Tuning a nanobody against a bacterial SgcJ/EcaC family oxidoreductase

The starting design is a 126-residue nanobody that meets a helix, nearby strands and loops of a bacterial SgcJ/EcaC family oxidoreductase. All structures and outcomes here come from computation, and none has been measured.

Target, possibly one domain of the full protein: MAVEKLYDDAWNQGDAGMLSSFFTPDAVIINPHGEVVEGRDEFKDLMGSLFLSRFKGSIHESKILRIHFLQGGVAVVDGEATVTEMSEQGDRSVTVVRFTDVMVKDSGRWLISDTRAYVFAPNQQS

Starting design: QVQLQESGGGLVQAGGSLRLSCAASGSTRLIFIMGWYRQAPGKEREFVAGITRRGITNYADSVKGRFTISRDNAKNTVYLQMNSLKPEDTAVYYCAVSLDFFGTTPSRSEESWNYWGQGTQVTVSS

Predicted starting complex, target first:
Amino acid sequence: MAVEKLYDDAWNQGDAGMLSSFFTPDAVIINPHGEVVEGRDEFKDLMGSLFLSRFKGSIHESKILRIHFLQGGVAVVDGEATVTEMSEQGDRSVTVVRFTDVMVKDSGRWLISDTRAYVFAPNQQS
Amino acid sequence: QVQLQESGGGLVQAGGSLRLSCAASGSTRLIFIMGWYRQAPGKEREFVAGITRRGITNYADSVKGRFTISRDNAKNTVYLQMNSLKPEDTAVYYCAVSLDFFGTTPSRSEESWNYWGQGTQVTVSS
Repeated sequence: MAVEKLYDDAWNQGDAGMLSSFFTPDAVIINPHGEVVEGRDEFKDLMGSLFLSRFKGSIHESKILRIHFLQGGVAVVDGEATVTEMSEQGDRSVTVVRFTDVMVKDSGRWLISDTRAYVFAPNQQS
Repeated sequence: QVQLQESGGGLVQAGGSLRLSCAASGSTRLIFIMGWYRQAPGKEREFVAGITRRGITNYADSVKGRFTISRDNAKNTVYLQMNSLKPEDTAVYYCAVSLDFFGTTPSRSEESWNYWGQGTQVTVSS
């Protein structure tokens, strides 16, 4: 699957239209804190705003860890995303998040129907 | 588009209290973080307080313990209860909202805030 590379390219170009096109129209996206974005159009609006603010100039890199094909043109994909941000002062920030995508094949194309982003529980520091 | 309308400003004596309100209208589904900034004459605009949809708050040190931020998610409205007011609190107070779906705490950086109100004057006399 090359969708993760194309997704990274779209993010790194700040192209919310292209980025959102990898999702089904009724996709559901849940972040690690339980906030929910519903639908391709809402995600496009969200990312368009973020590419002009917090994520301006950010770099997204995804790594696929596992693909589990189910019957009926469905796949479950586990991965890890790394987002690198640069402040105006030149400070570098790196965020790593895990994700699981449910993907559906539609007219020969794999689209994300659901994405769940998460982090593992923090370790106790002593 | 999001429109923000502040209210509740005015003239108050030192030691007094005021409650600011800001109602958001328009495309409010993606408003994840709401907050307040202020600008005194001849000074740069500064962060006062912010609150996430889930109730996580951040306060400027100069107002901590005196000001309380709260929000009503159903009404898309943020409040700032200002107690023990000082002449130094005199400023135009601006409501702001952020579409930062990924933010865990309200940012102090102006660049993270996507929409701003017109401001309401608070004047604290000695």

Numbering is sequential along each chain, with no antibody scheme. In the binder's CDR1, R29 forms salt bridges with target E38 and E42 and a hydrogen bond to the backbone of target V36. Binder L30 lies on target E42 and L46, and binder F32 on target E35. In CDR2, binder R53 pairs with that same E35, while binder R54 hydrogen-bonds to the backbone of target H33.

In CDR3, binder F101 lies between the target's strands and helix, and binder F102 covers target M47, L50 and F55. Binder D100 pairs with the target's own R54, binder T104 touches target H33, binder N114 hydrogen-bonds to target S53, and binder E111 sits near target E88.

Every mutation is in the binder and is judged against the working design, the best so far.

1. F101→S leaves predicted binding about the same. The phenylalanine rests against target I29, N31, E35, V36, V37 and L46, with a backbone hydrogen bond to N31. Serine keeps only a hydrogen bond to N31 and contact with E35. Elsewhere, binder L99 gains target L46 and binder R29 shifts its packing from target E42 to E38, while binder R53 and F102 lose some packing. The polar bond and these adjustments may offset the missing ring. The starting design remains the working design.

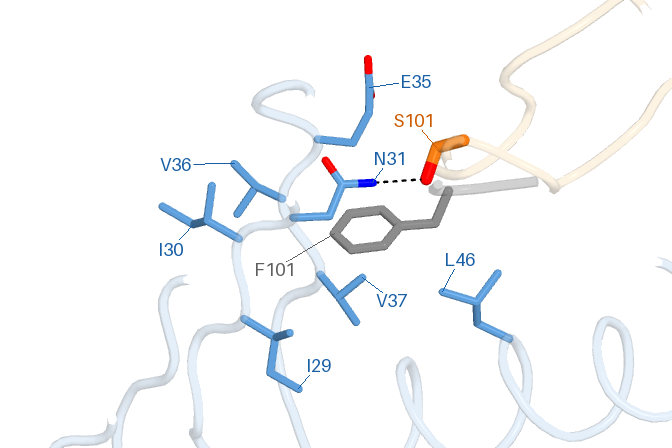
F101→S among target I29, N31, E35, V37 and L46, with the old side chain gray, the new one orange and target residues blue. Here and below, any dashes link polar atoms that lie close in one sampled model; the discussion ignores those that don't recur across predictions.

2. D100→S is predicted to weaken binding greatly. The aspartate packs against target R54 and forms a salt bridge with it. With serine, the model finds no reliable placement for the binder. A short, neutral side chain cannot supply that charge pair, which plausibly helps anchor CDR3.

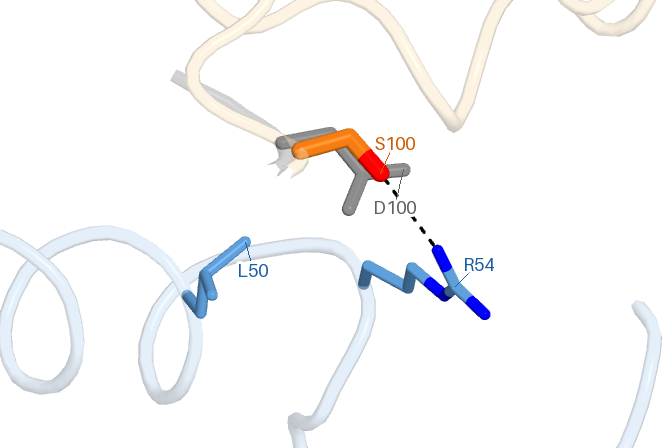
D100→S with target L50 and R54.

3. F101→D is far inferior by the score, and the complex has no dependable geometry. Since serine is tolerated, losing the ring is not a sufficient explanation. More likely, a negative charge is costly beside the greasy target V37 and L46 and the acidic target E35.

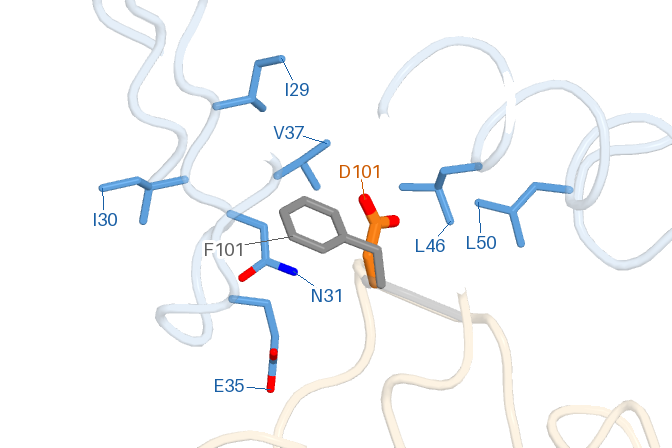
F101→D near target N31, E35, V37 and L46.

4. For E111→Y, the predicted effect is neutral. The glutamate sits close to the like charge of target E88. Tyrosine removes that repulsion but only grazes target S53, R54 and E88, so relieving the charge seems insufficient by itself. The mutation is not kept.

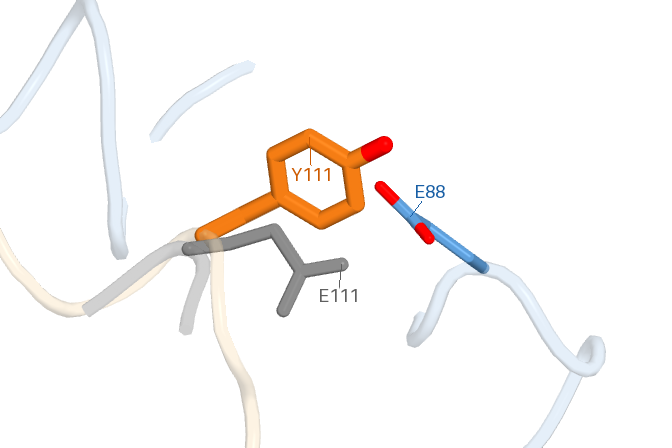
E111→Y beside target E88.

5. E111→H is predicted to strengthen binding. In place of the two facing carboxylates, histidine packs against target E88 and hydrogen-bonds to it through the backbone. Comparison with tyrosine suggests that the benefit comes from actually engaging E88. H111 enters the working design.

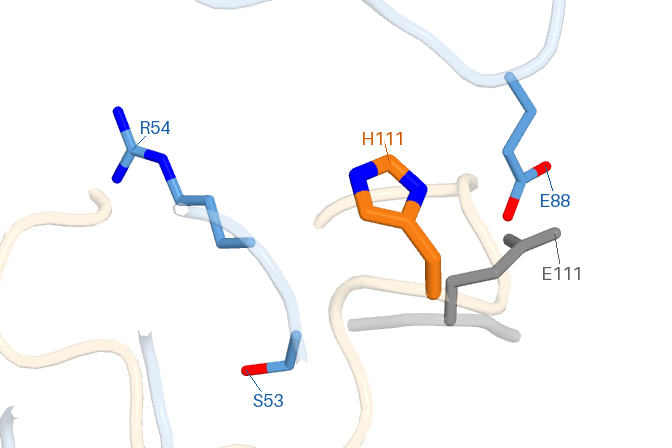
E111→H with target S53, R54 and E88.

6. F101→I with F102→E has a strongly negative predicted effect. In the working design, the first ring spans its original patch plus target I30, and the second covers target M47, L50 and F55. With both replaced, no convincing complex emerges. This design alone cannot divide the blame between them.

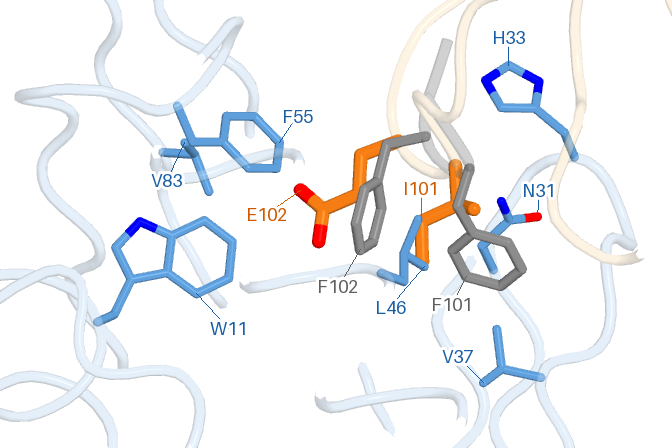
F101→I and F102→E amid target N31, H33, V37, L46 and F55.

7. F102→E on its own is inferior by the score. Glutamate keeps contact with target F55 and adds a backbone hydrogen bond to target H33, but gives up target M47 and L50. Binder F101 also slips off target I29 and I30. A carboxylate is probably a poor cover for this hydrophobic patch.

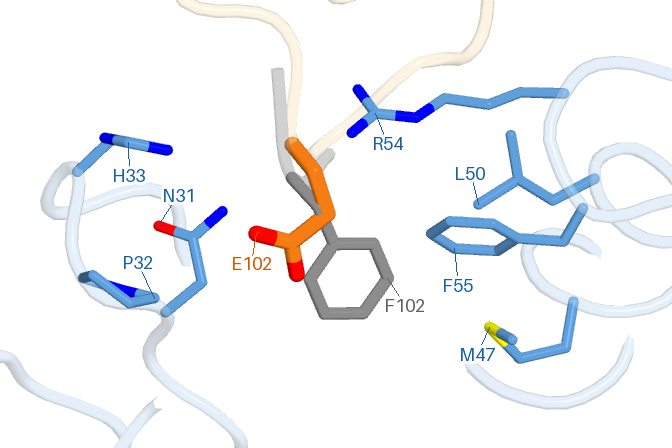
F102→E with target H33, M47, L50 and F55.

8. Together, L99→I and F101→Y are predicted to weaken binding sharply, leaving the binder's position uncertain. The leucine only brushes target L46, S49 and L50, whereas the phenylalanine is closely surrounded. Tyrosine's hydroxyl may not fit there, or isoleucine's branching may disturb the loop, but neither is tested alone.

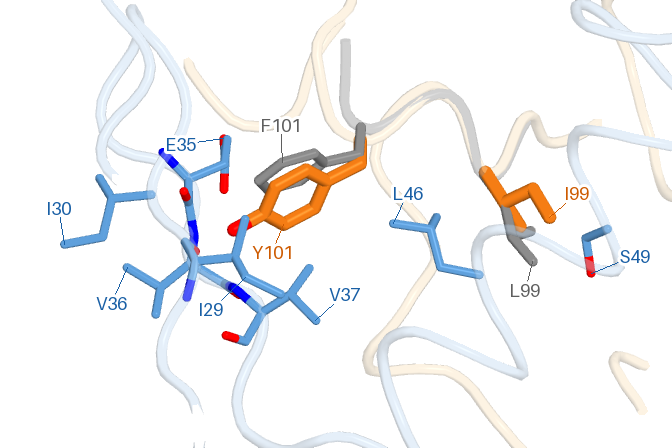
L99→I and F101→Y laid onto the earlier design's pose, near target I29, V37, L46 and S49.

9. With F101→L, the predicted effect is large and negative. Leucine retains the backbone hydrogen bond to target N31 and packs on N31, E35 and L46, but misses target I29, I30, V36 and V37. Binder R54 loses packing on target H33, and binder F102 on target M47. Hydrophobicity alone evidently does not suffice, though the contacts do not explain why leucine fares so much worse than serine.

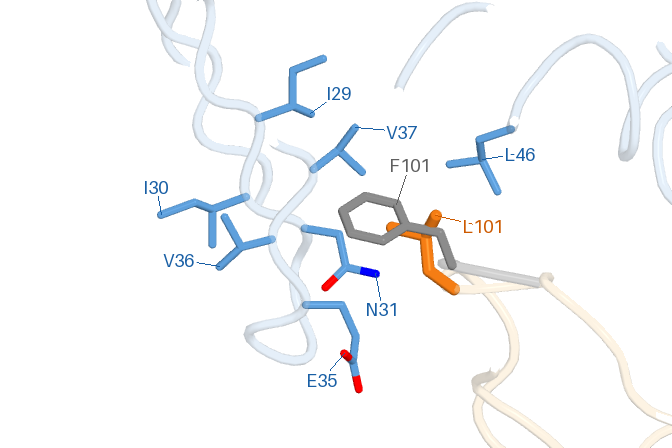
F101→L among target I29, N31, E35, V37 and L46.

10. The pair R53→H and R54→Q is predicted to weaken binding. Histidine still touches target E35, but a hydrogen bond replaces the salt bridge. Glutamine preserves both the packing on target H33 and the bond to its backbone. Losing positive charge near an acidic surface is a plausible cause, although the two mutations are not separated.

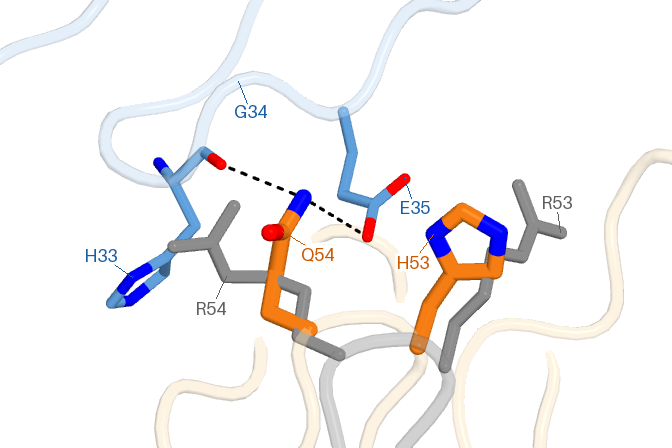
R53→H and R54→Q beside target H33, G34 and E35.

11. By the score, R29→G is greatly inferior. The arginine ties CDR1 to target E38, E42 and the backbone of V36. Glycine has no side chain to do this and makes the loop more flexible, which may explain why the model cannot settle on a binding mode.

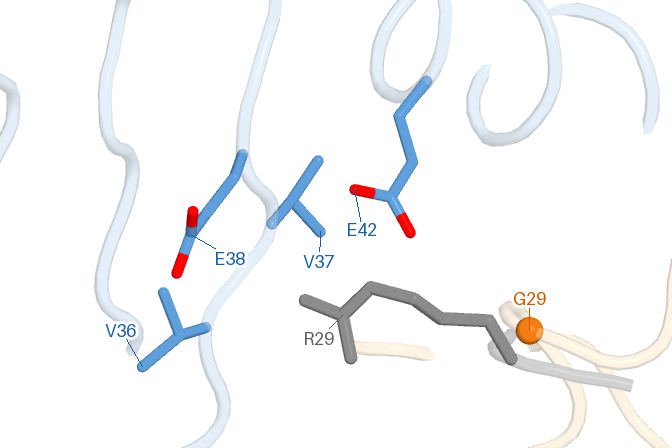
R29→G with target V36, V37, E38 and E42.

12. S112→N has a positive predicted effect. Serine scarcely reaches target R54, while the longer asparagine packs against it. This probably adds useful contact around an arginine already held by binder D100. N112 joins H111 in the working design.

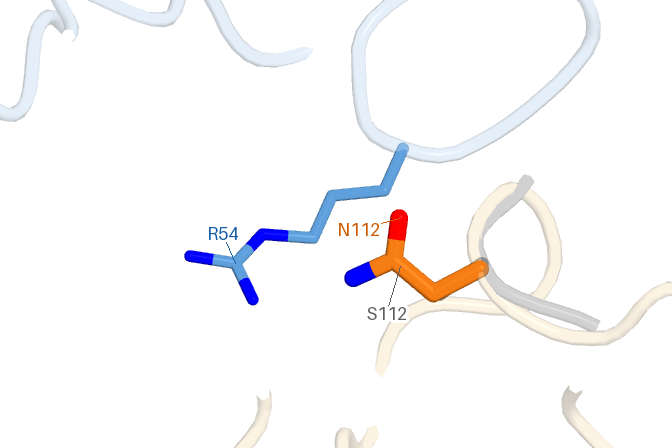
S112→N beside target R54.

13. L30→A is predicted to weaken binding substantially. Leucine rests on target E42 and L46 in the helix, but alanine makes no lasting contact. Binder R29 also loses its hydrogen bond to target V36, and new packing of binder D100 on target L50 does not compensate. The leucine's bulk likely helps position CDR1.

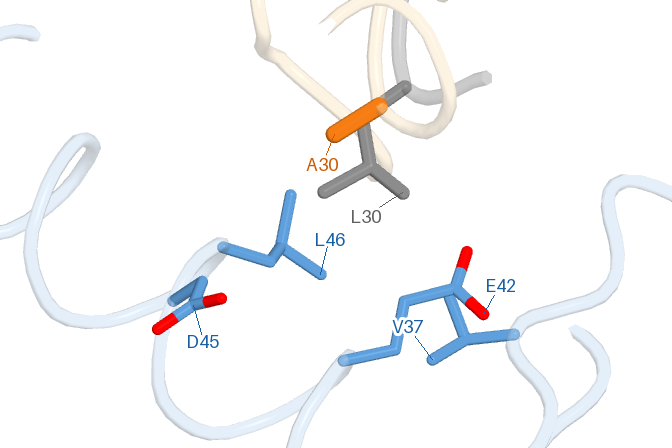
L30→A near target V37, E42, D45 and L46.

14. Combining F32→L with F101→L gives a design that is far inferior by the score, with no trustworthy docking. Both original rings touch target E35. Because F101→L alone already carries a large penalty, this says little about leucine at position 32.

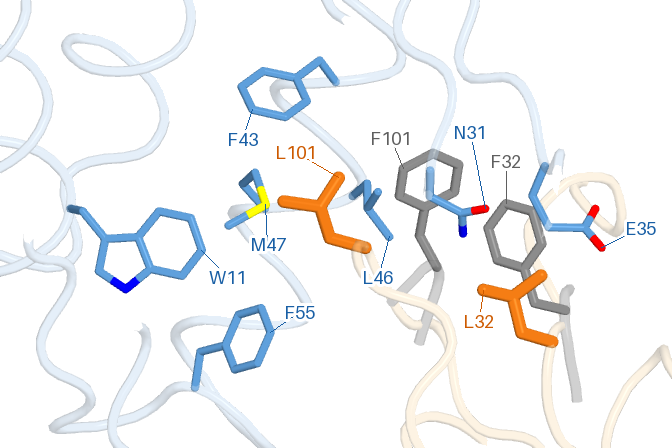
F32→L and F101→L amid target N31, E35, F43, L46 and F55.

15. For F32→Q, the predicted effect is strongly negative, and the binder has no well-defined placement. The phenylalanine's only target partner is E35, which hardly explains so large a loss. The ring may also support the binder's own loops in a way that flexible, polar glutamine cannot.

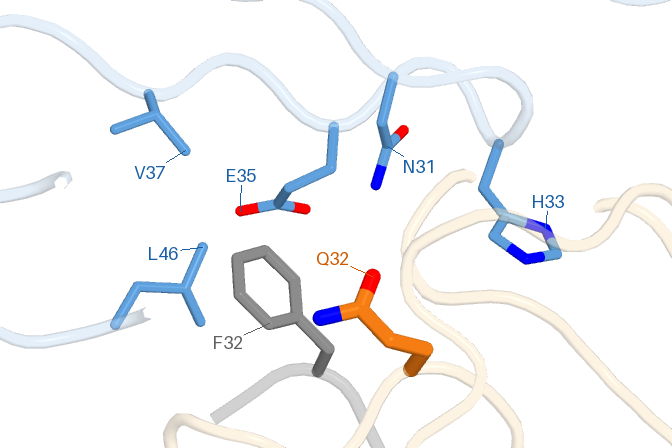
F32→Q near target N31, H33, E35 and V37.

16. L99→H with T104→D is superior by the score. Where leucine skims the helix, histidine packs against target S49 and hydrogen-bonds to it. Aspartate keeps threonine's contact with target H33 and adds a hydrogen bond, while binder L30 gains target D45. Both new side chains seem well matched to polar partners, but neither can take sole credit. Both enter the working design.

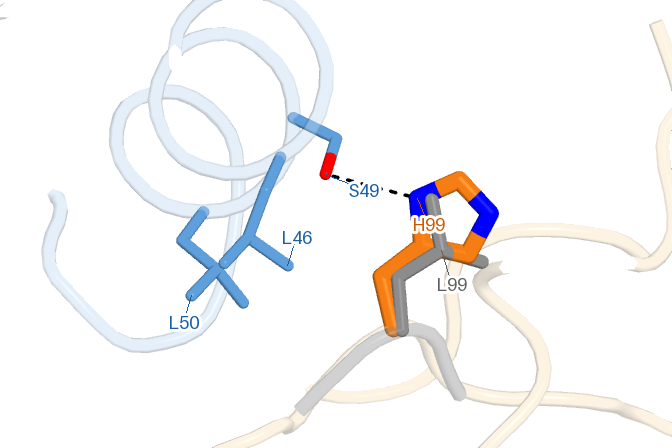
L99→H with target L46, S49 and L50.

17. F101→I is predicted to weaken binding. Like leucine, isoleucine holds the backbone bond to target N31 and contacts N31, E35 and L46, but loses target I29, I30, V36 and V37. Binder F102 gains a backbone hydrogen bond to target H33 and loses target M47. Branched side chains seem to offer neither the ring's reach nor serine's small, polar fit.

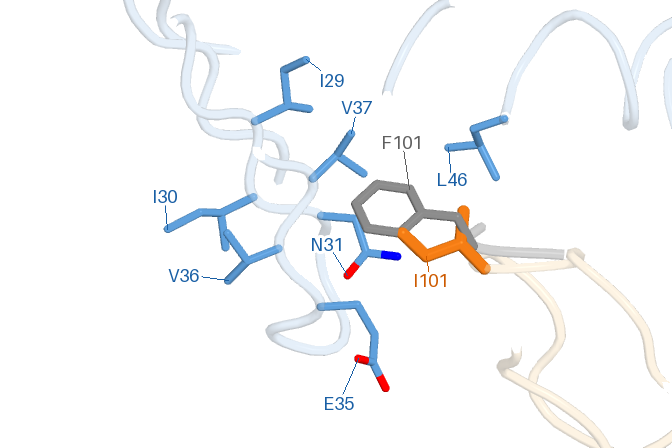
F101→I among target I29, N31, E35, V37 and L46.

18. The predicted effect of D100→E is negative. Glutamate preserves the packing and salt bridge with target R54, and binder N112 even gains a hydrogen bond to that residue's backbone. These contacts do not account for the decline, though the extra methylene may add strain or flexibility. Aspartate stays.

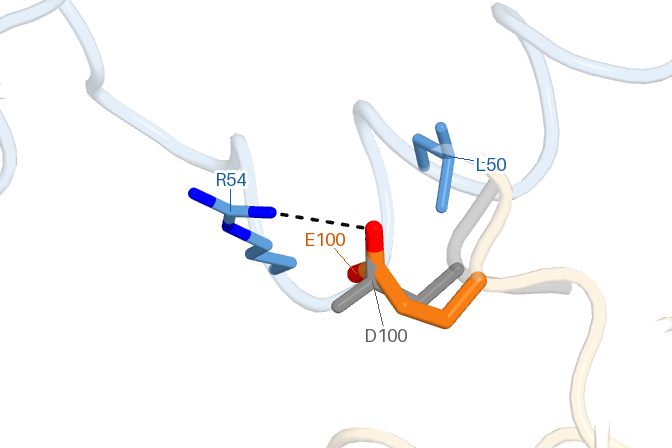
D100→E with target L50 and R54.

The best design overall is design 16, carrying L99→H, T104→D, E111→H and S112→N. It is far superior to the start by the score, and its interface is modelled with confidence.

Final design: QVQLQESGGGLVQAGGSLRLSCAASGSTRLIFIMGWYRQAPGKEREFVAGITRRGITNYADSVKGRFTISRDNAKNTVYLQMNSLKPEDTAVYYCAVSHDFFGDTPSRSEHNWNYWGQGTQVTVSS

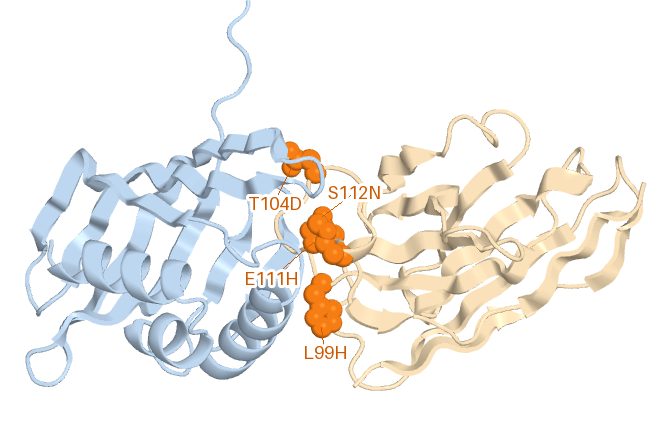
The final complex, with the target pale blue, the binder pale orange and side chains that differ from the start as orange spheres.

Against this target, the predictions favor a hydrophobic center ringed by matched polar groups. Binder F101 spans the strands and target L46, F102 covers target M47, L50 and F55, and L30 supplies bulk against the helix. Phenylalanine is also preferred at binder position 32. Charges should complement the surface, with binder R29 facing target E42, binder R53 facing target E35, and a short acid, binder D100, facing target R54.

The predicted gains come at the rim, from polar side chains that reach a partner: binder H111 at target E88, binder N112 at target R54, and, as a pair, binder H99 and D104 at target S49 and H33. The predictions disfavor acids at binder positions 101 and 102, stripping the side chains at 29 and 30, glutamine at 32, replacing both CDR2 arginines, and either serine or glutamate at 100. At 101, even leucine and isoleucine are poor substitutes, and only serine, tried in the starting design, holds level with phenylalanine.